A site that mixes exposed hydrophobic side chains with charges and free backbone groups poses an awkward problem: a binder must cover the greasy parts without stranding the polar ones. Limonene-1,2-epoxide hydrolase from Mycobacteriaceae presented such a site to a 117-residue nanobody. All structures and binding outcomes here were computed, and none came from experiment.

Target sequence: MTDDAPDPPLPIATDHTAIVQKFLFAMAEQDFDTIESLAAPDLVWQNVGLPTLRGRSRIMKLLRRGEGKFGFLVKFHRIAADERSREERSGTDERSREGQTGTGSTVLTERTDALIFGPLRLQFWVCGTFEINDAGQITLWRDYFDFFDAMVKAPLRAVAGLAVPSLRPTF

Starting nanobody: EVQLVESGGGLVQPGRSLTLSCAASGSDISRLSMGWYRQAPGKQRELVAAILNENIVYADSVKGRFTISRDNAKNSIYLQMNSLRPEDTALYYCARLRLSRGTVDYWGQGTQVTVSS

Predicted structure:
Amino acid sequence: MTDDAPDPPLPIATDHTAIVQKFLFAMAEQDFDTIESLAAPDLVWQNVGLPTLRGRSRIMKLLRRGEGKFGFLVKFHRIAADERSREERSGTDERSREGQTGTGSTVLTERTDALIFGPLRLQFWVCGTFEINDAGQITLWRDYFDFFDAMVKAPLRAVAGLAVPSLRPTF
Amino acid sequence: EVQLVESGGGLVQPGRSLTLSCAASGSDISRLSMGWYRQAPGKQRELVAAILNENIVYADSVKGRFTISRDNAKNSIYLQMNSLRPEDTALYYCARLRLSRGTVDYWGQGTQVTVSS
């Protein structure tokens, strides 16, 4: 028996949620070629409350500049795709969803993200909205997080974890 | 040169427990995706349990009986196997996963688990 056999399937979702999981896992792995391939040319990146970034080229330049400067980890608590957008495009029997006749799908996430700066683990809650076009590329990456949680609580918890290891944040 | 070394396999009776260890060298696994796979004689290698970044998944056949964990200080992952059954008999492999590409980057050599009376 040779080692040429295909690797067993990884346990990742098989629908549009898989695109979002792959995108964020690629962020964690710093696989920028995969990130770029999953991003539409007109990608919009929003961190709500901060200025909007537009355009795949500009966003990828920023992401690559961050390479090696910190770690990123993600735990998905919930992830869901808008099933009506996909199913409704195949038929005409759902009149009540007229406002949802766009050409793509929406994926919603509830996550805990962690940024790792050396020994510091900055961990905070994130909800995110992703829009995916018919080519399977992300056109919108919008994250919502509470500034007090991310800018005050998470840093304090990270520092406390250095002094008292039992207080180190975990997922 | 990443190396994954499994240990803890052996012969155990049905209903008993066993803990497998996988020590990694050449790479810090604290932020990586890792998994346990197994291959029974005449069967294809299958996923048992994985830590996908920080997300834990189990095969249906082991859910509730097996627990995967990671100890970052020892750069190791573990598989706690409880309520073992004869059908759990297999060669167990540790793997480092590349989720962005859907591939396995590195395999361990494997450790044999045999469950029989």
């Amino acid at each position: 028996m040779t080692d040429d056999a295909p690797d067993p399937p990884l346990p990742i979702a098989t629908d549009h949620t898989a695109i979002v999981q792959k995108f964020l896992f690629a962020m964690a792995e710093q696989d920028f070629d995969t990130i770029e391939s999953l991003a539409a040319p007109d990608l919009v990146w929003q961190n709500v409350g901060l200025p909007t970034l537009r355009g795949r080229s500009r966003i990828m330049k920023l992401l690559r500049r961050g390479e090696g400067k910190f770690g990123f980890l993600v735990k998905f608590h919930r992830i869901a795709a808008d099933e009506r957008s996909r199913e409704e495009r195949s038929g005409t029997d759902e009149r009540s969803r007229e406002g949802q006749t766009g050409t793509g799908s929406t994926v919603l996430t509830e996550r805990t993200d962690a940024l790792i700066f050396g020994p510091l683990r900055l961990q905070f809650w994130v909800c995110g909205t992703f829009e995916i076009n018919d080519a399977g590329q992300i056109t919108l990456w919008r994250d919502y997080f509470d500034f007090f949680d991310a800018m005050v609580k998470a840093p304090l918890r990270a520092v406390a974890g250095l002094a008292v290891p039992s207080l180190r944040p975990t997922f | 040169e990443v190396q994954l070394v499994e240990s803890g396999g052996g012969l155990v009776q049905p209903g008993r427990s066993l803990t497998l260890s996988c020590a990694a060298s050449g790479s810090d696994i604290s932020r990586l995706s890792m998994g346990w796979y197994r291959q029974a004689p005449g069967k294809q290698r299958e996923l048992v349990a994985a830590i996908l970044n920080e997300n834990i998944v189990y095969a249906d056949s082991v859910k509730g009986r097996f627990t995967i964990s990671r100890d970052n200080a020892k750069n190791s992952i573990y598989l706690q196997m409880n309520s073992l059954r004869p059908e759990d008999t297999a060669l167990y492999y540790c793997a480092r996963l590349r989720l962005s590409r859907g591939t396995v980057d590195y395999w361990g050599q494997g450790t044999q688990v045999t469950v029989s009376s």

Numbering runs sequentially along each chain, without an antibody scheme. Initially, the binder's framework lay against target Pro8 and Pro11, CDR2 met the target strand from Leu73 to Phe76, and CDR3 reached the helix carrying target Phe25 and Glu29. Each step edited the incumbent, the best binder so far.

## Step 1: Positions 54 and 99

The edits were glutamate 54 to asparagine in CDR2 and leucine 99 to histidine in CDR3. Glu54 had touched target Leu73, Lys75 and Phe171; Leu99 had touched target Ile12 and Phe25, its backbone hydrogen-bonding to Glu29. What followed for predicted binding was severe impairment. No reliable pose emerged, so contacts could not explain the loss.

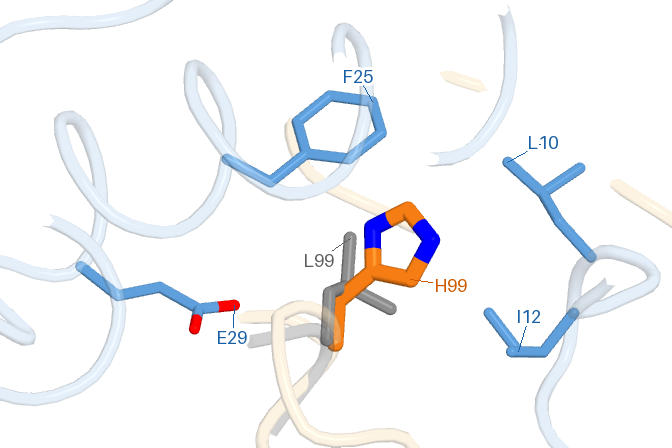
Leucine 99 to histidine near target Ile12, Phe25 and Glu29, with the old side chain gray, the new orange and the target blue. Here and below, any dashes link polar atoms that lie close in one sampled model; only those that persist from model to model count as bonds in the text.

## Step 2: Positions 31 and 99

Arginine 31 to tryptophan, in CDR1 against target Leu73 and Ile116, accompanied leucine 99 to serine, against target Ile12 and Phe25. According to the prediction, the binder became far worse at holding the target. Trp31 kept only Leu73, while Ser99 hydrogen-bonded to target Glu29 but left Ile12 and Phe25. Lost hydrophobic packing plausibly contributed.

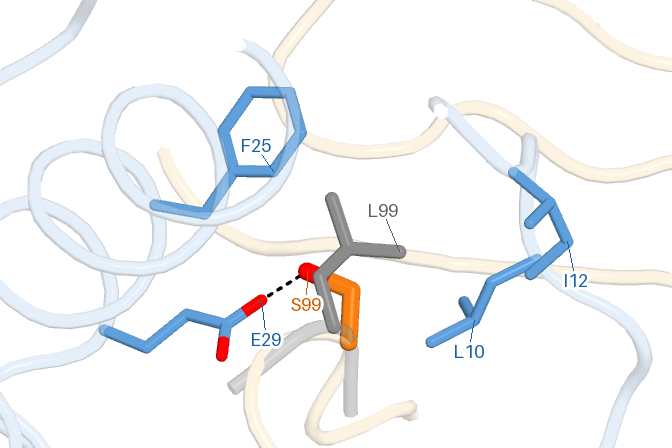
Leucine 99 to serine near target Ile12, Phe25 and Glu29.

## Step 3: Positions 52 and 54

CDR2 received leucine 52 to phenylalanine and glutamate 54 to arginine. Leu52 had rested on target Pro11, and Glu54 on target Leu73, Lys75 and Phe171. The computed effect was strongly unfavorable for binding. The variant could not be placed confidently; added bulk, or repulsion from Lys75, may have been responsible.

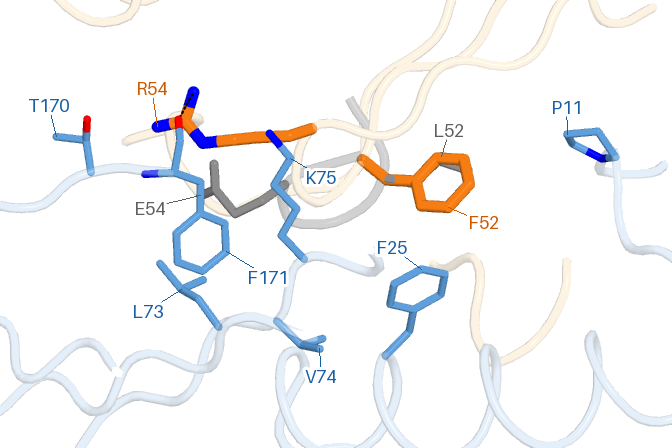
Leucine 52 to phenylalanine and glutamate 54 to arginine near target Pro11, Leu73 and Lys75.

## Step 4: Positions 31 and 102

Arginine 31 to lysine came with glycine 102 to aspartate in CDR3. Arg31 had contacted target Leu73 and Ile116, while Gly102 grazed target Leu10. The modelled grip was about as tight as before, and the incumbent stayed. Lys31 kept both contacts, and binder Asp102 and Arg98 formed salt bridges with target Lys22 and Glu29, respectively. Such pairs may barely repay the cost of shedding water.

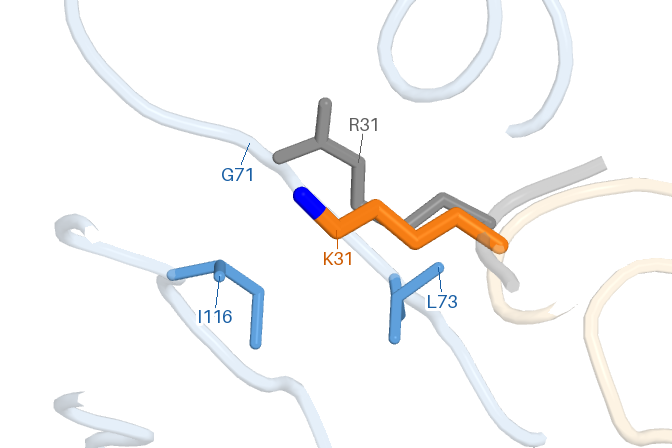
Arginine 31 to lysine near target Gly71, Leu73 and Ile116.

## Step 5: Positions 52 and 99

Leucine 52 to methionine and leucine 99 to arginine replaced the side chains on target Pro11 and on target Ile12 and Phe25. Think of the pair as a predicted downgrade to binding. The pose shifted, bringing Met52 onto target Pro9 and Leu10, and Arg99 onto Leu10 and Phe25. Binder Leu47 also left Pro11, suggesting a poorer seat on the target's proline-rich loop.

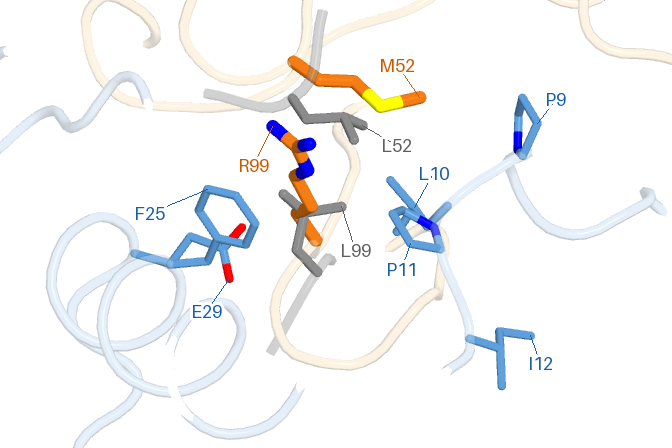
Leucine 52 to methionine and leucine 99 to arginine near target Leu10, Pro11 and Phe25.

## Step 6: Positions 54 and 102

Glutamate 54 to valine, against target Leu73, Lys75 and Phe171, was paired with glycine 102 to aspartate, near target Leu10. Seemingly, the variant's predicted affinity exceeded the incumbent's, and both edits were carried forward. Val54 kept all three neighbors, and Asp102 paired with target Lys22. Compact, nonpolar valine probably suited this largely hydrophobic patch, though neither edit was tested alone.

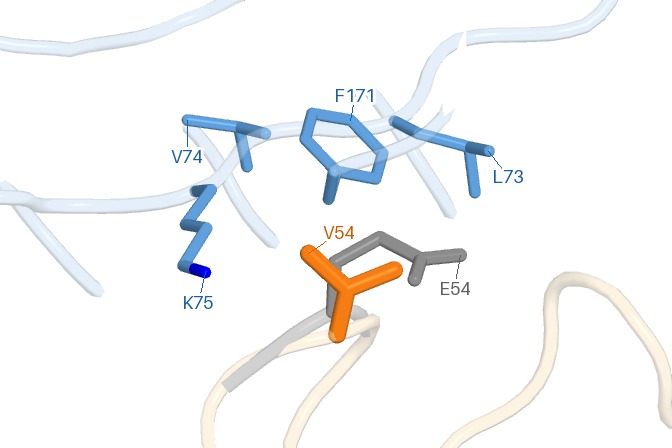
Glutamate 54 to valine near target Leu73, Lys75 and Phe171.

## Step 7: Positions 34 and 54

The binder was changed by methionine 34 to isoleucine in CDR1 and valine 54 to phenylalanine. Met34 had no persistent target contact; Val54 touched target Leu73, Lys75 and Phe171. A large impairment of predicted binding followed. Ile34 stayed off the target, Phe54 lost Lys75, and binder Asn53 lost Leu73, perhaps because the ring crowded CDR2.

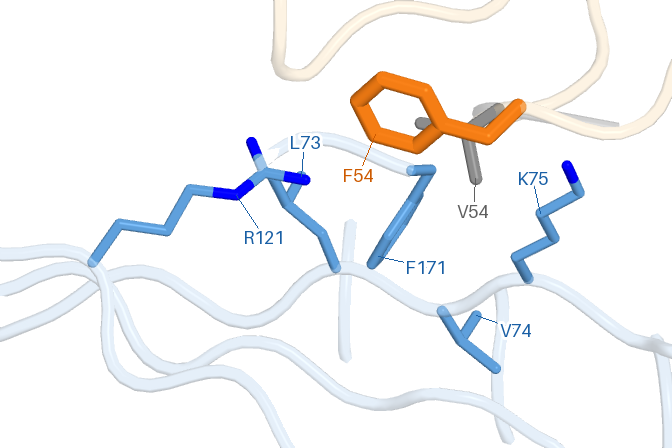
Valine 54 to phenylalanine near target Leu73, Lys75 and Phe171.

## Step 8: Positions 53 and 99

Asparagine 53 to methionine in CDR2 joined leucine 99 to lysine. Both old residues had touched target Phe25, and Asn53 also met target Leu73 and hydrogen-bonded to the backbone of Val74. According to the prediction, the edits made the binder far worse at holding on. No dependable pose resulted; a lost hydrogen bond or a charge beside Phe25 could have been costly.

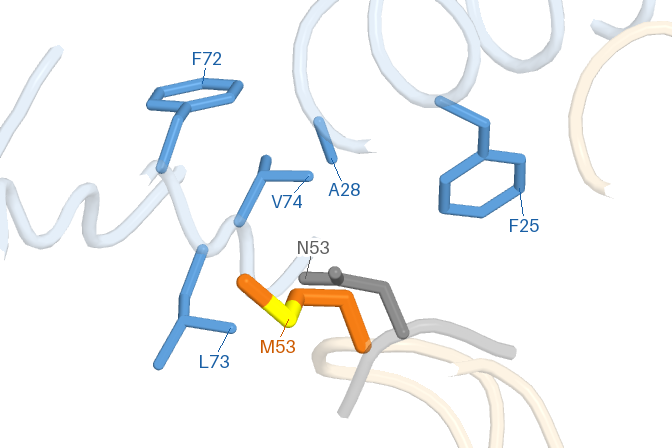
Asparagine 53 to methionine, laid onto the earlier pose, near target Phe25, Leu73 and Val74.

## Step 9: Positions 34 and 103

Methionine 34 to leucine came with threonine 103 to arginine in CDR3. Met34 had lacked a steady target partner, and Thr103 only brushed target Leu10. The computed effect was favorable for binding, and the variant became the incumbent. Leu34 and Arg103 engaged the target no more than their predecessors, so the contacts left the gain unexplained.

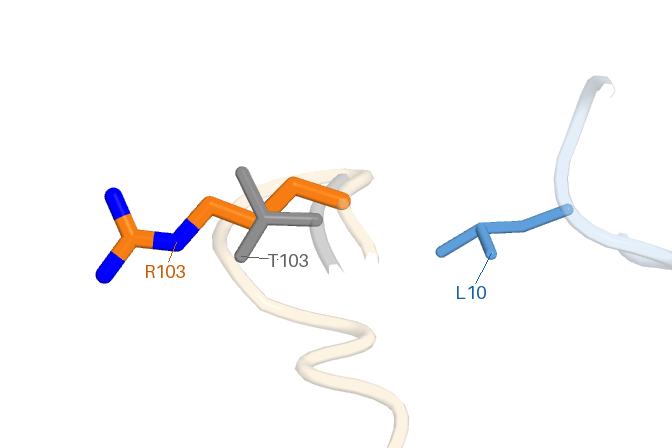
Threonine 103 to arginine near target Leu10.

## Step 10: Positions 53 and 57

CDR2 received asparagine 53 to arginine and valine 57 to aspartate. Asn53 had bonded to the backbone of target Val74, and Val57 lay on target Pro11. The expected grip was far looser than before, with no trustworthy pose. Both edits put charges beside nonpolar surfaces, a likely penalty.

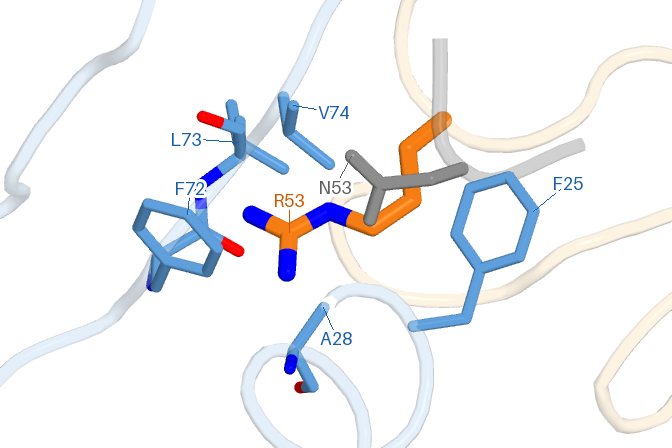
Asparagine 53 to arginine, laid onto the earlier pose, near target Phe25, Leu73 and Val74.

## Step 11: Positions 54 and 102

Valine 54 to tryptophan accompanied aspartate 102 to tryptophan. Val54 had contacted target Leu73, Lys75 and Phe171, while in this incumbent's model Asp102 merely skimmed target Leu10 and Ile12. Think of these edits as a steep downgrade to predicted binding. The binder's placement became uncertain, possibly because the large indole rings did not fit.

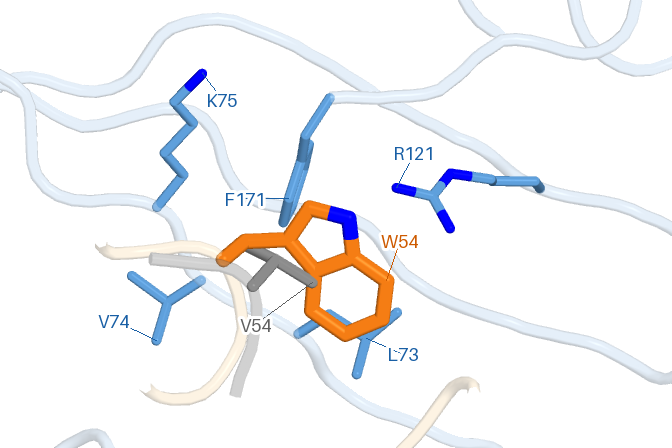
Valine 54 to tryptophan near target Leu73, Lys75 and Phe171.

## Step 12: Positions 54 and 101

Valine 54 to leucine, against target Leu73, Lys75 and Phe171, joined arginine 101 to valine in CDR3. Arg101 had made a salt bridge to target Asp31 and a hydrogen bond to target Thr34. The computed affinity appeared lower than the incumbent's. Leu54 traded Phe171 for packing and a backbone hydrogen bond with target Val74. Val101 scarcely reached the target, and binder Arg98 lost its bridge to target Glu29, so lost charge pairing may have mattered.

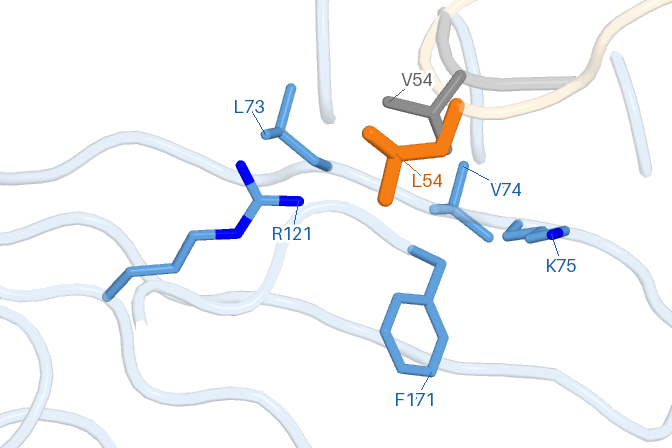
Valine 54 to leucine near target Leu73, Val74, Lys75 and Phe171.

## Step 13: Positions 52 and 98

The edits were leucine 52 to isoleucine and, in CDR3, arginine 98 to lysine. Leu52 had touched target Pro11, and Arg98 had formed a salt bridge with target Glu29. What followed for predicted binding was impairment. Ile52 added contact with target Phe25, but Lys98 lost the bridge, perhaps because lysine is shorter and lacks arginine's forked tip.

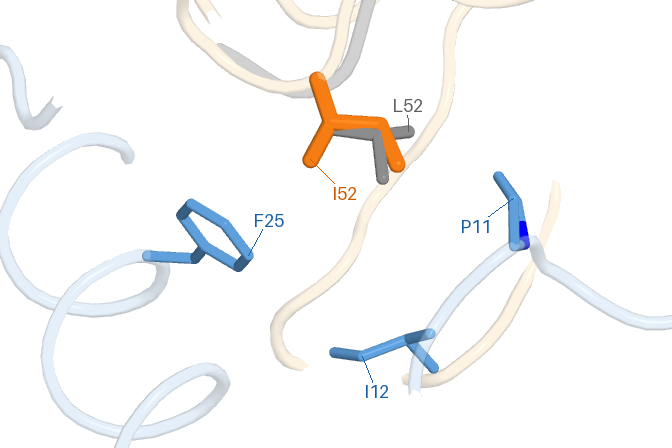
Leucine 52 to isoleucine near target Pro11, Ile12 and Phe25.

## Step 14: Positions 31 and 100

Arginine 31 to tyrosine, against target Gly71, Leu73 and Ile116, came with serine 100 to glutamine in CDR3. Ser100 had nestled against target Ala26, Asp31 and Thr34, hydrogen-bonding to Glu29 and Asp31. By the prediction, the binder held the target far less well. No convincing pose was found; glutamine may have been too long for serine's niche.

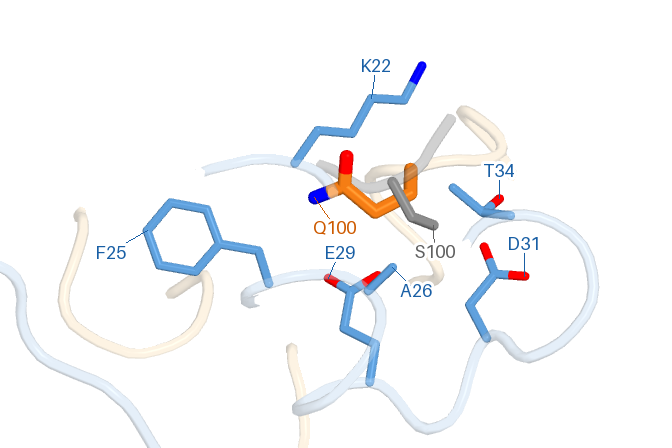
Serine 100 to glutamine near target Ala26, Glu29, Asp31 and Thr34.

## Step 15: Positions 57 and 99

Valine 57 to alanine, on target Pro11, accompanied leucine 99 to phenylalanine. Leu99 had touched target Phe25 and bonded through its backbone to target Glu29. The modelled effect was unfavorable for binding. Ala57 kept Pro11, and Phe99 spread over target Ile12, Gln21, Lys22 and Phe25. However, binder residues 99 and 100 lost their hydrogen bonds to Glu29, and Ser100 found new backbone partners, suggesting that the ring displaced the loop.

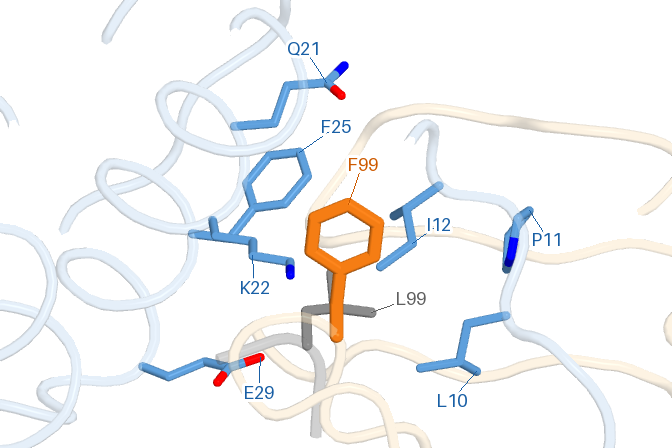
Leucine 99 to phenylalanine near target Ile12, Gln21, Lys22 and Phe25.

## Step 16: Positions 31 and 101

The edits were arginine 31 to glutamine and arginine 101 to asparagine. Arg31 had lain against target Gly71, Leu73 and Ile116, and Arg101 had bonded to target Asp31 and Thr34. The predicted grip was looser than before. Gln31 retained only Leu73, Asn101 had no lasting partner, and binder Leu47 and Leu52 left target Pro11. The missing salt bridge was again a plausible contributor.

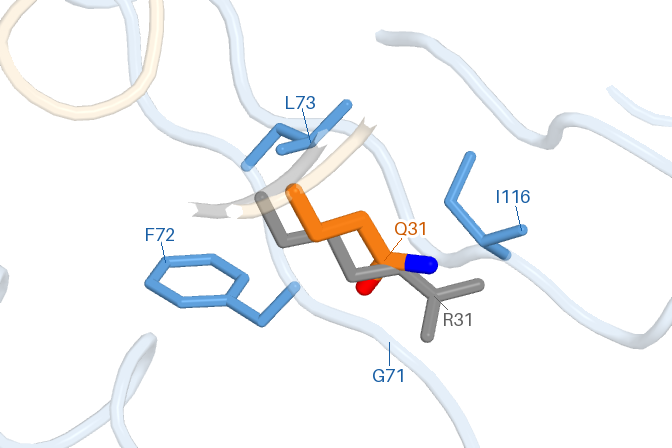
Arginine 31 to glutamine near target Gly71, Leu73 and Ile116.

## Step 17: Positions 53 and 102

Asparagine 53 to isoleucine joined aspartate 102 to methionine. Asn53 had engaged target Phe25, Leu73 and the Val74 backbone, while Asp102 grazed target Leu10 and Ile12. Think of this pair as a major downgrade to modelled binding. Ile53 added target Ala28, and Met102 settled against target Leu10, Ile12 and Lys22. The extra packing apparently could not offset other costs, perhaps including the lost hydrogen bond to Val74.

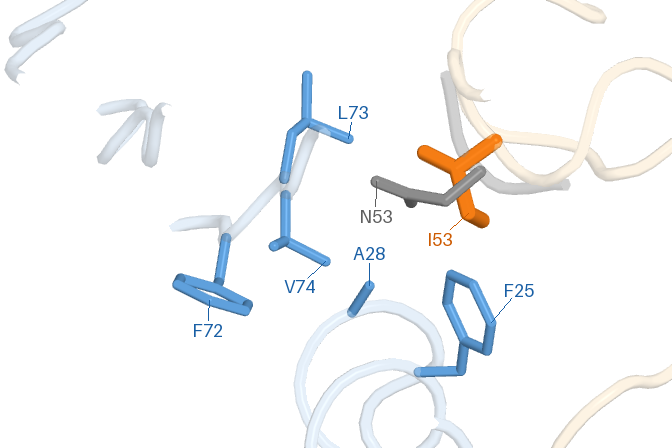
Asparagine 53 to isoleucine near target Phe25, Ala28, Leu73 and Val74.

## Step 18: Positions 30 and 101

Serine 30 to aspartate in CDR1 came with arginine 101 to lysine. Ser30 had brushed target Leu73, and Arg101 had bonded to target Asp31 and Thr34. Seemingly, the predicted affinity was higher than the incumbent's, and both edits were kept. Lys101 preserved the salt bridge and hydrogen bond, Asp30 had no stable target contact, and binder Leu97 gained packing against target Leu10. That packing may have helped, but neither edit could be credited alone.

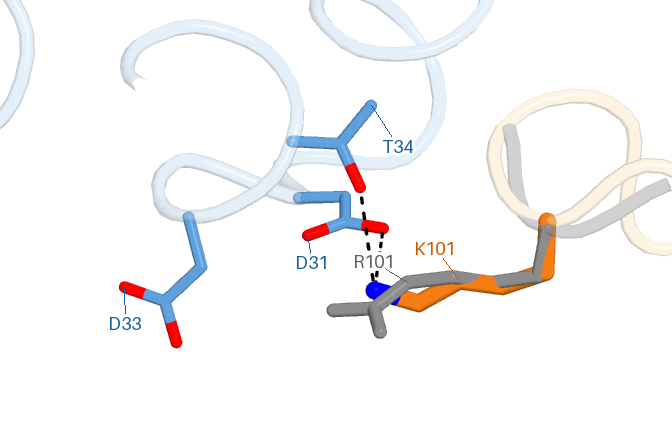
Arginine 101 to lysine near target Asp31, Asp33 and Thr34.

## What the predictions favored

The best design came from step 18: EVQLVESGGGLVQPGRSLTLSCAASGSDIDRLSLGWYRQAPGKQRELVAAILNVNIVYADSVKGRFTISRDNAKNSIYLQMNSLRPEDTALYYCARLRLSKDRVDYWGQGTQVTVSS

Its predicted binding was far better than the start's, with a confidently modelled interface. It carried serine 30 to aspartate, methionine 34 to leucine, glutamate 54 to valine, arginine 101 to lysine, glycine 102 to aspartate and threonine 103 to arginine.

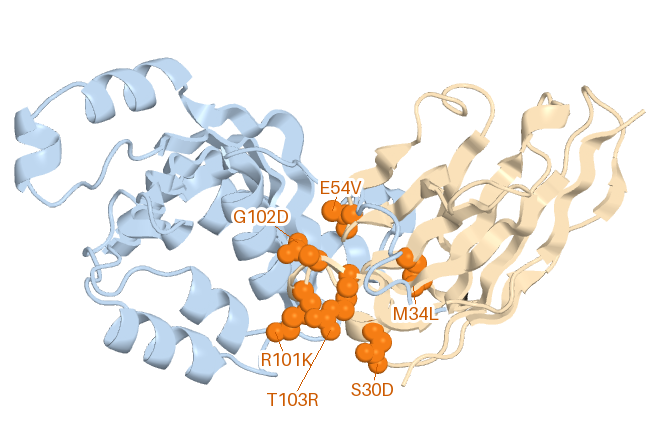
The final complex, with the target pale blue, the binder pale orange and side chains differing from the start as orange spheres.

Because edits came in pairs, preferences at single positions remained inferences. Along the target strand, the predictions favored backbone-bonding asparagines at binder positions 53 and 55 flanking a compact valine. The target's proline-rich loop was covered by binder Tyr37, Arg45 and Trp107, together with aliphatic side chains at 47, 52, 57 and 97.

In CDR3, the predictions favored leucine at 99 against target Phe25, a small hydrogen-bonding serine at 100, and complementary charges: Arg98 for target Glu29, a cation at 101 for target Asp31 and, less consistently, Asp102 for target Lys22. They disfavored variants that replaced binder Asn53 or Leu99, put aromatic bulk at 52 or 54, enlarged Ser100, or gave up the salt bridges at 98 and 101.